Designing a minibinder against a DUF2299 protein

A tyrosine on a β-strand is the landmark of this site on a DUF2299 domain-containing protein from Nitrososphaerota, with neighbouring strands on one side and helices on the other. The binder is a 71-residue minibinder. Nothing here is measured: all structures and outcomes are computed predictions.

Target sequence: MDRSLRYTTVNKQKGGTLLPRTDGSRKKKEIAKKIKKWLAEEGFQASKVQDTNTDFHFQIQNPNMSIIIDKRKIDCVTLVTYMGFPEIDQRMLSYLSKEGKKFFWNLEYALNQLNVMYNIHPSIEEVERIDITKIIYFDGLTKHTFFSSLFGIQRGMHCVNIQYQWLSEQGFQ

Starting binder: MSRLEELIAELGLGDLAEKARALVRELEAKDATITLSAFREPYANSLYVDANYRDDDGRPRPEQVIFLARR

Structure prediction before any mutation:
Amino acid sequence: MDRSLRYTTVNKQKGGTLLPRTDGSRKKKEIAKKIKKWLAEEGFQASKVQDTNTDFHFQIQNPNMSIIIDKRKIDCVTLVTYMGFPEIDQRMLSYLSKEGKKFFWNLEYALNQLNVMYNIHPSIEEVERIDITKIIYFDGLTKHTFFSSLFGIQRGMHCVNIQYQWLSEQGFQ
Amino acid sequence: MSRLEELIAELGLGDLAEKARALVRELEAKDATITLSAFREPYANSLYVDANYRDDDGRPRPEQVIFLARR
Repeated sequence: MDRSLRYTTVNKQKGGTLLPRTDGSRKKKEIAKKIKKWLAEEGFQASKVQDTNTDFHFQIQNPNMSIIIDKRKIDCVTLVTYMGFPEIDQRMLSYLSKEGKKFFWNLEYALNQLNVMYNIHPSIEEVERIDITKIIYFDGLTKHTFFSSLFGIQRGMHCVNIQYQWLSEQGFQ
Repeated sequence: MSRLEELIAELGLGDLAEKARALVRELEAKDATITLSAFREPYANSLYVDANYRDDDGRPRPEQVIFLARR
């Protein structure tokens, strides 16, 4: 007698204008589920990361990279990684000041052949970081194009590593 | 002994050891997740530092840094 729940539920299903729900939220969730499934099928361990700038952010290892769906973009997935360099000594800096454009031309050519985007920060002469990015639009996203892009980033990371090894071998260490 | 110091010793990083320690300290100060991988090749030993951390704007960042020591 003493424990009763009293609910009056009024469900007003009055529709005025039928507005399309055209935000990208549902499509982005569908895409994120596909990506998570594909990663699991191929043995990648994906971690979901809190990121206020994205609707979805996964991180994987081997290669170390992020897979994101940016809040400000409605129709693409971005794959991104950052390649950092150990502190470059004065002999390497002297070499780069003279030969840096020619030296990095080969890397830039290789990265463009891999069809990835890249940025060298802050400059070729004082390189501290290279960002490697690939964008995949939803209408071109398949398991094949996703993993082709993922392995393209991995090959780009390898090219950057080869370039750093070559720099260190110029007899300036 | 930490995992980093074990790998520094096993790989013979030499002059690169303090740079690797400084990097790891910086990453730890950022509360990074750090994965250390070591590769021994006929002509060189490599330490791979894979980090996932937040940059100054609070954005998650995956980063890889390689320390290469010739044998």

At the start, the binder's third strand runs alongside the target's, with binder P62 and Q64 making backbone hydrogen bonds to that tyrosine, Y82, and Q64 also to target G84. The binder's second strand meets target Q50, Q59 and N64. Each candidate carries mutations in the binder and is compared with the reference, the best design so far.

Candidate 1. Together, K19F, Y43W and R54F are expected to lower affinity for the target sharply. In the reference, K19 on the binder's second helix hydrogen-bonds to the backbone of target E87, binder R54 does the same to target Q50, and loop residue Y43 has no lasting contact. Phenylalanine can make neither bond. The model finds no reliable binding mode, and the three effects cannot be separated. The start remains the reference.

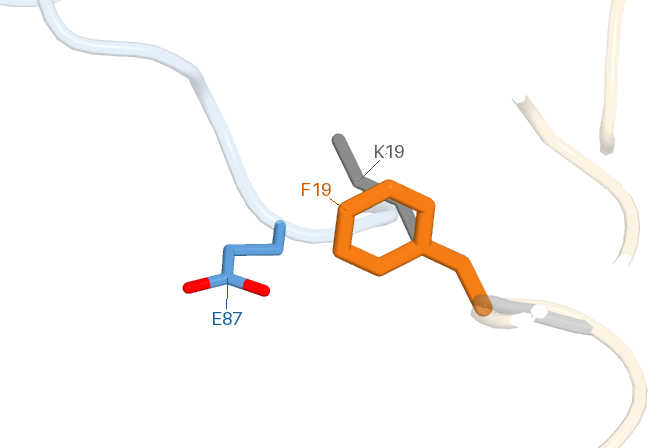
K19F near target E87, overlaid on the earlier design's pose, with the old side chain gray, the new one orange and target residues blue. Only one of the repeated predictions is pictured each time, with dashes for its possible hydrogen bonds; the discussion ignores those that don't recur across predictions.

Candidate 2. The binder bearing R54F alone is predicted to stick to the target far worse than the reference. It has no well-defined placement, so this one change on the second strand is enough to unsettle the complex. A likely reason is that arginine's long side chain donates a hydrogen bond to the backbone of target Q50, which a nonpolar ring cannot do. R54 stays.

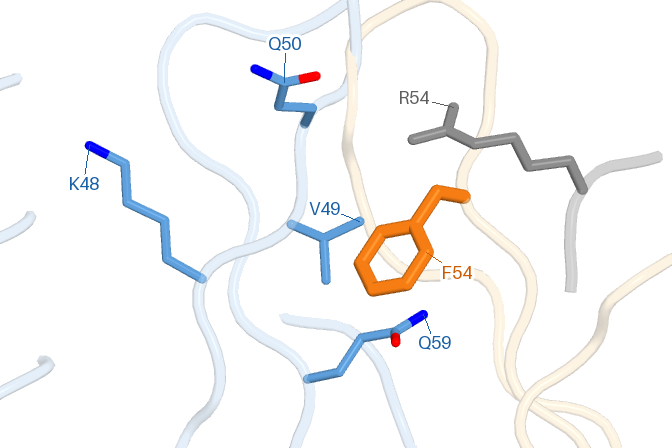
R54F near target V49, Q50 and Q59, overlaid on the earlier design's pose.

Candidate 3. K19Y vs. the reference: predicted to be much weaker. The lysine lies against target E87 and bonds to its backbone, while the tyrosine variant cannot be docked with any certainty. With no new contacts to inspect, it is unclear whether losing the lysine or fitting the tyrosine is the problem. The mutation is dropped.

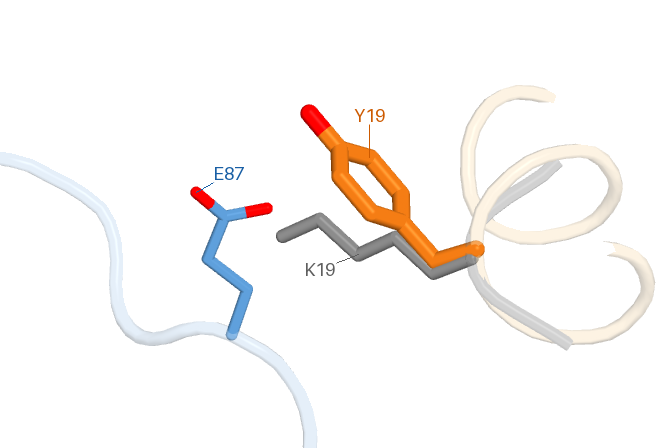
K19Y near target E87, overlaid on the earlier design's pose.

Candidate 4. The binder bearing E63T underperforms the reference by a wide margin in the prediction. Binder E63, in the paired third strand, rests on target Y82 and G84 and bonds through its backbone to target N64. With threonine, no dependable complex forms. The backbone groups are still there, so the shorter, branched, uncharged side chain probably suits this spot poorly. E63 stays.

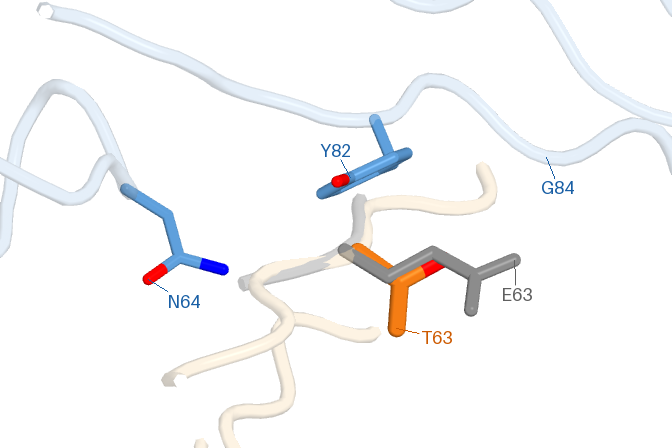
E63T near target N64, Y82 and G84, overlaid on the earlier design's pose.

Candidate 5. One would expect the E41N, Y43W, R61H variant to bind the target more tightly than the reference. Binder positions 41 and 43, previously without stable contacts, now reach a target helix: N41 hydrogen-bonds to Q165 and W43 leans on E169. Binder H61 keeps the arginine's contact with target Y82 without placing a full positive charge beside target R129. Binder E63 gains a salt bridge to R129, and binder R59 meets target N53. Both relieved repulsion and wider coverage could contribute. All three mutations enter the new reference.

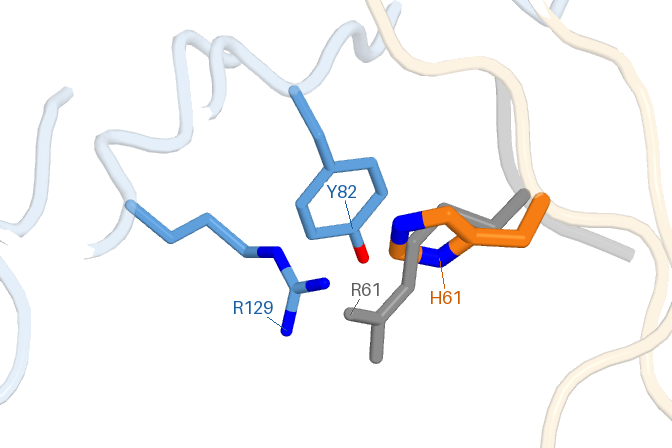
R61H with target Y82 and R129.

Candidate 6. As long as K19N is included, the binder is predicted to underperform the reference. Binder K19 now forms a salt bridge with target E87. The asparagine variant sits differently on the target, with N19 only grazing target Q50. A short, neutral amide offers neither charge nor much nonpolar surface, which may explain the shift. The reference is unchanged.

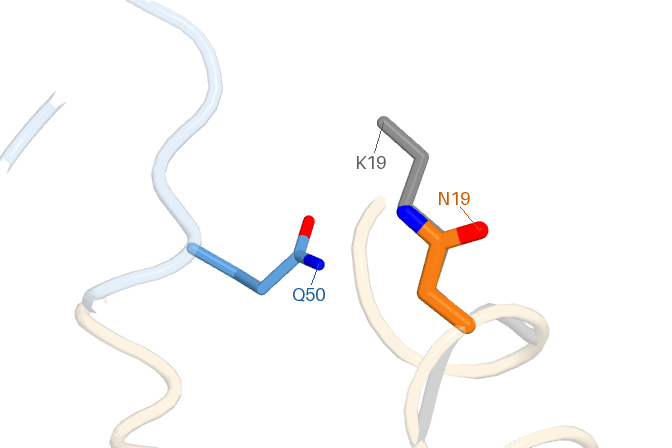
K19N near target Q50, with the old binder overlaid on the new pose.

Candidate 7. Combining K19F, S46F and R54F is expected to cut affinity severely. Binder S46, on the second strand, has no regular partner, while K19 and R54 give up their bonds to target E87 and Q50. No credible complex emerges. R54F was sufficient for such a loss in candidate 2, so little can be learned about its companions. None is kept.

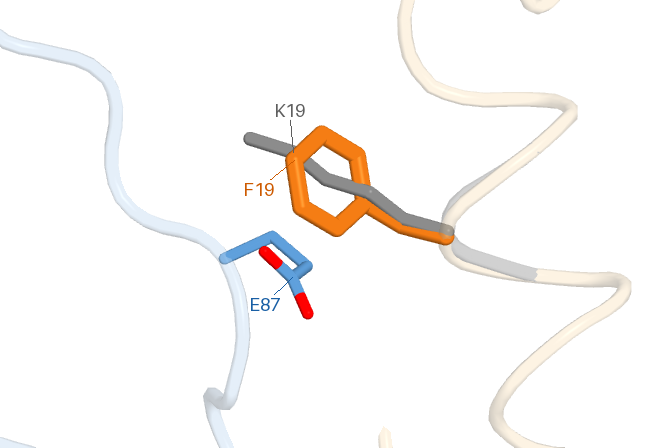
K19F near target E87, overlaid on the earlier design's pose.

Candidate 8. The binder bearing Q64F, F67A and L68M is modelled as sticking far worse than the reference. All three lie on the third strand. Binder Q64 pairs with the target backbone, touches target M157 and hydrogen-bonds to N161; binder F67 covers target P86; and binder L68 meets target Y164 and Q165. The variant's position is unresolved. Crowding at 64 and lost packing at 67 are both plausible causes, and the set is discarded.

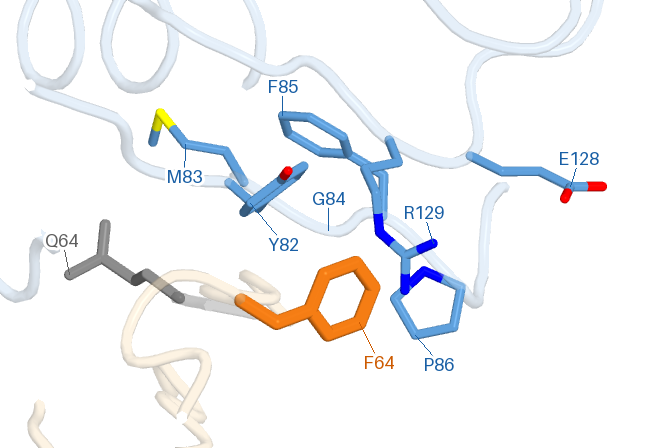
Q64F near target Y82, M83, G84 and P86, overlaid on the earlier design's pose.

Candidate 9. L13F, P62A and L68R vs. the reference: far weaker by prediction. Binder L13 is a loop residue with no persistent target contact, but P62 nestles among target N64, M65, S66 and Y82. Alanine would fill less of that space and stiffen the backbone less, while arginine at 68 would put a charge where leucine meets target Y164. The model settles on no arrangement, so these remain guesses. The reference stands.

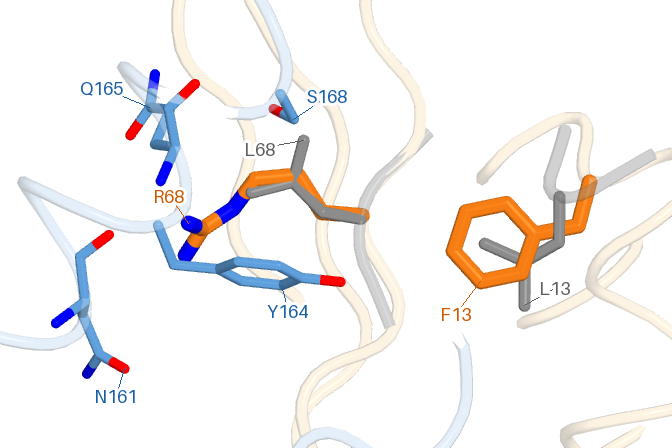
L68R and L13F, with target N161, Y164, Q165 and S168, overlaid on the earlier design's pose.

Candidate 10. The binder bearing R54H, P60H and P62W falls far short of the reference in the model. Binder P60 normally fits against target V49, D51 and H57, and P62 against the patch around Y82. Larger rings may not fit where these compact prolines sit, and histidine at 54 may be too short to reach target Q50. No trustworthy complex is available to tell these apart, and nothing is retained.

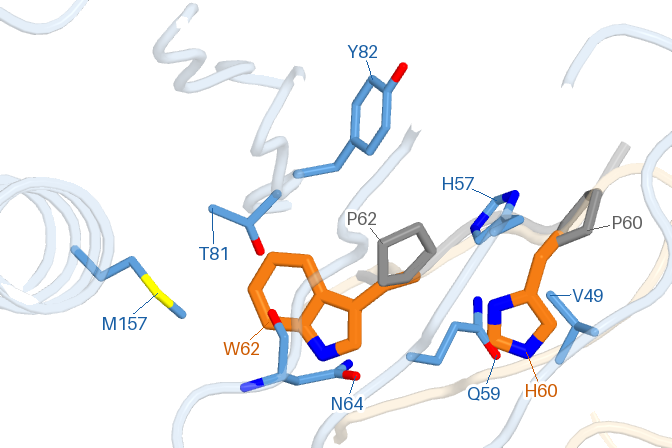
P62W and P60H near target V49, H57, N64 and Y82, overlaid on the earlier design's pose.

Candidate 11. One would expect the L16I, F39K, S46F variant to bind much more tightly than the reference. Binder I16 only brushes target E87, as the leucine did. On the binder's first and second strands, two idle positions engage target Q165: K39 hydrogen-bonds to it and F46 lies against it. Binder N41 also bonds to target S168, and binder L68 reaches target M92 and F172. Fuller coverage of the target's helices probably drives the gain, though no mutation is isolated. This becomes the reference.

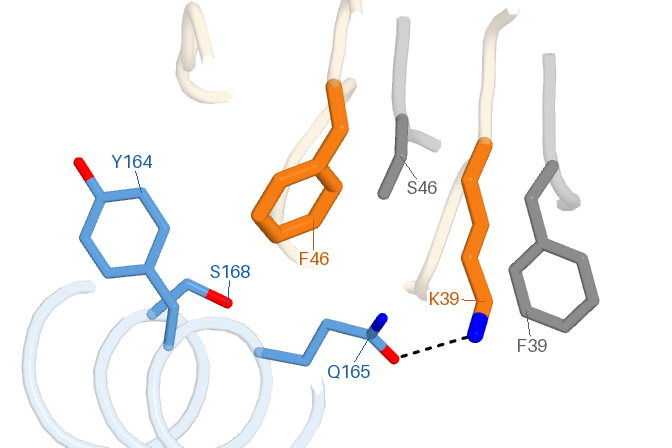
S46F and F39K with target Y164, Q165 and S168.

Candidate 12. With A51L included, the binder is predicted to track the reference closely. Binder residue 51 holds target N64 through a backbone hydrogen bond, which leucine preserves. Binder W43 picks up a contact with target S168, but the larger side chain at 51 finds no partner of its own, consistent with the unchanged result. The reference keeps A51.

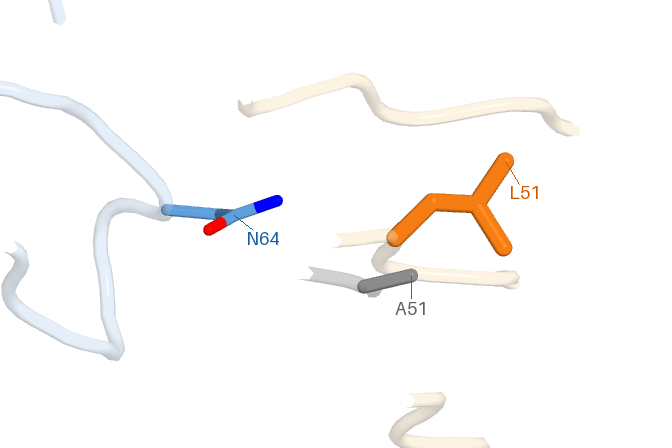
A51L with target N64.

Candidate 13. K39R, R54Q and P62M together are expected to reduce affinity greatly. Arginine at 39 could in principle still bond to target Q165. However, glutamine at 54 has less reach toward target Q50, and flexible methionine replaces the rigid proline beside target Y82. These two look the likelier causes, but the binder finds no firm placement that would confirm it. All three are dropped.

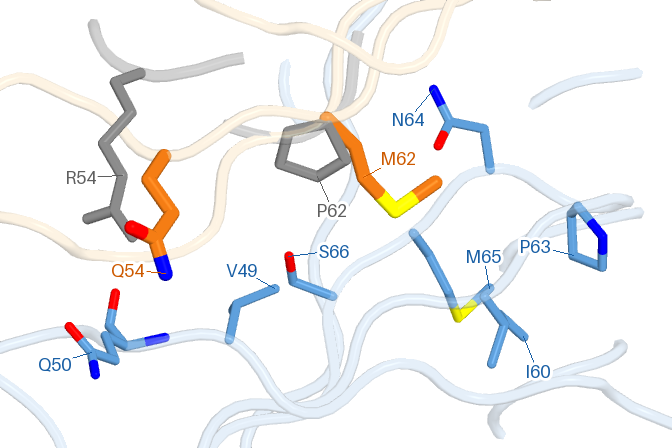
P62M and R54Q near target Q50, N64, M65 and S66, overlaid on the earlier design's pose.

Candidate 14. The binder bearing D50Y, R54N and H61W is predicted to stick far more weakly than the reference. Binder D50 rests on target N64 and binder H61 on target Y82, and both become bulky aromatics. The arginine bonding to target Q50 becomes a much shorter asparagine. The docking is too uncertain to assign blame, although every candidate lacking R54 has fared similarly. The reference holds.

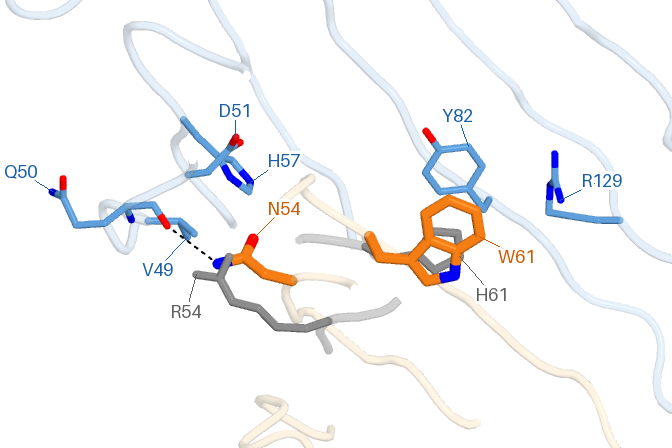
H61W and R54N with target Q50, H57, Y82 and R129.

Candidate 15. I16L, K39F and W43Y vs. the reference: predicted weaker. All three restore starting residues. Binder L16 contacts target E87 and I88, and binder E63 rests against target R129. F39 still touches target Q165 but cannot hydrogen-bond to it, while Y43 keeps target E169 and F172 but loses Q173. The missing bond or the smaller ring may outweigh the additions. I16, K39 and W43 stay.

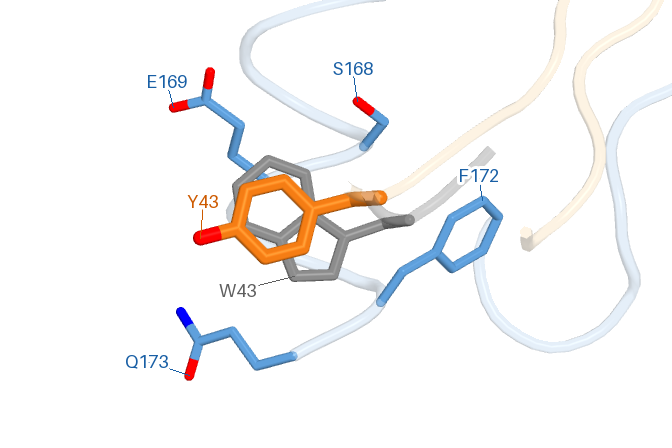
W43Y with target S168, E169, F172 and Q173.

Candidate 16. The binder bearing R70V underperforms the reference in the prediction. Binder R70, at the end of the third strand, lies on target F172 near the like charge of target R91. Valine removes that repulsion, contacts target D89, R91, M92 and F172, and bonds to D89 through its backbone. Binder I66 and F67 also engage target E87. However, binder W43, A44 and V65 lose target Q173, F172 and P86, respectively. The rearrangement may cost more than it gains, though the contacts alone do not settle this. R70 stays.

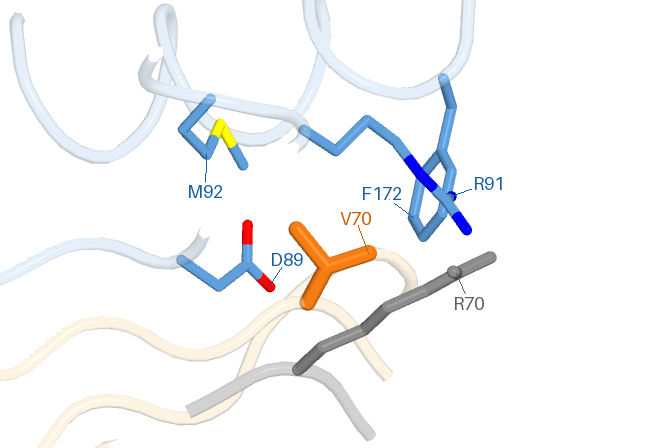
R70V with target D89, R91, M92 and F172.

Candidate 17. One would expect the K19F variant to bind more tightly than the reference. The salt bridge to target E87 goes, and the phenylalanine settles on target I88, while binder W43 adds target S168. Covering a hydrophobic side chain may be worth more here than an exposed ion pair. In candidates 1 and 7, R54F probably masked any benefit. Tyrosine's poor showing in candidate 3 could reflect its hydroxyl or the earlier background. K19F joins the reference.

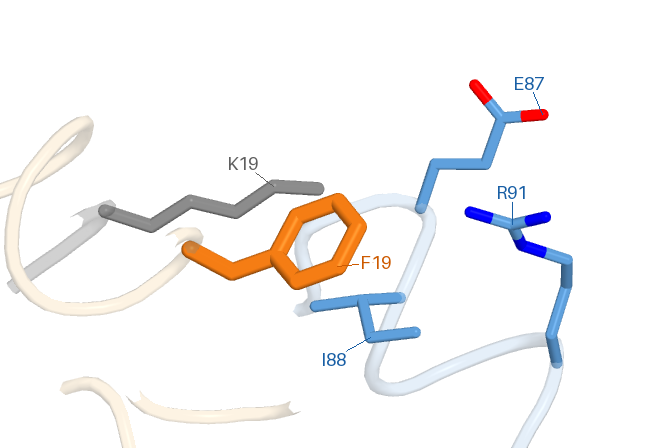
K19F with target E87, I88 and R91.

Candidate 18. As long as Y48R, D50K and F67W are included, the binder is expected to trail the reference badly. Binder Y48 lies against and hydrogen-bonds to target N161, binder D50 touches target N64, and binder F67 covers target P86 and I88. The mutations add positive charge to the second strand and enlarge a ring that already fits. Either could be disruptive, but the model yields no convincing complex to examine. None is carried forward.

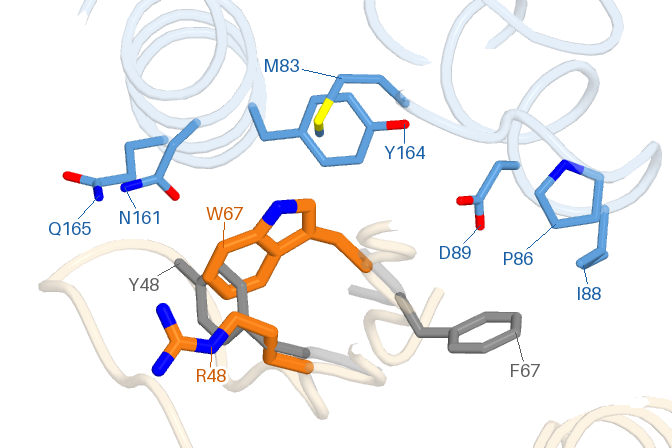
F67W and Y48R near target P86, I88, N161 and Y164, overlaid on the earlier design's pose.

The best design overall is candidate 17, carrying L16I, K19F, F39K, E41N, Y43W, S46F and R61H. It is predicted to bind far better than the start, with a confidently modelled interface.

Final binder: MSRLEELIAELGLGDIAEFARALVRELEAKDATITLSAKRNPWANFLYVDANYRDDDGRPHPEQVIFLARR

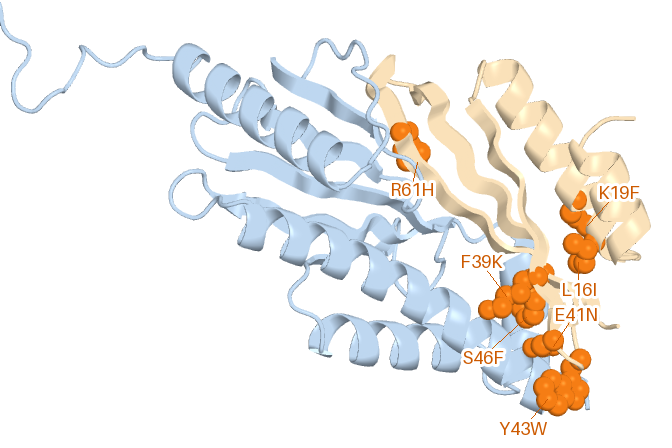
The whole final complex, with the target pale blue, the binder pale orange and side chains that differ from the start as orange spheres.

The predictions favor a binder that pairs a strand with target Y82 and G84, using P62 and Q64, with P60 against target V49 and H57. Binder position 54 favors arginine for its bond to the backbone of target Q50. Near target R129, the preferred combination is glutamate at binder 63 and histidine at 61.

On the target's helices, the predictions favor broad hydrophobic coverage: binder I16, F19 and F67 on target I88, binder F46 and L68 on target Y164, and binder W43 across target S168, E169, F172 and Q173. Polar support comes from binder N41 to target S168, Y48 to target N161, and R70 to the backbone of target F172. Binder K39 belongs to the favored set, although its bond to target Q165 does not persist in the final model. Most of these preferences come from grouped mutations or unchanged residues, so their individual worth is uncertain.

The predictions argue against replacing binder R54, against threonine at 63 or valine at 70, and against asparagine or, in the starting background, tyrosine at 19. Changing the binder's prolines at 60 and 62 also looks risky, though it was tried only in combination.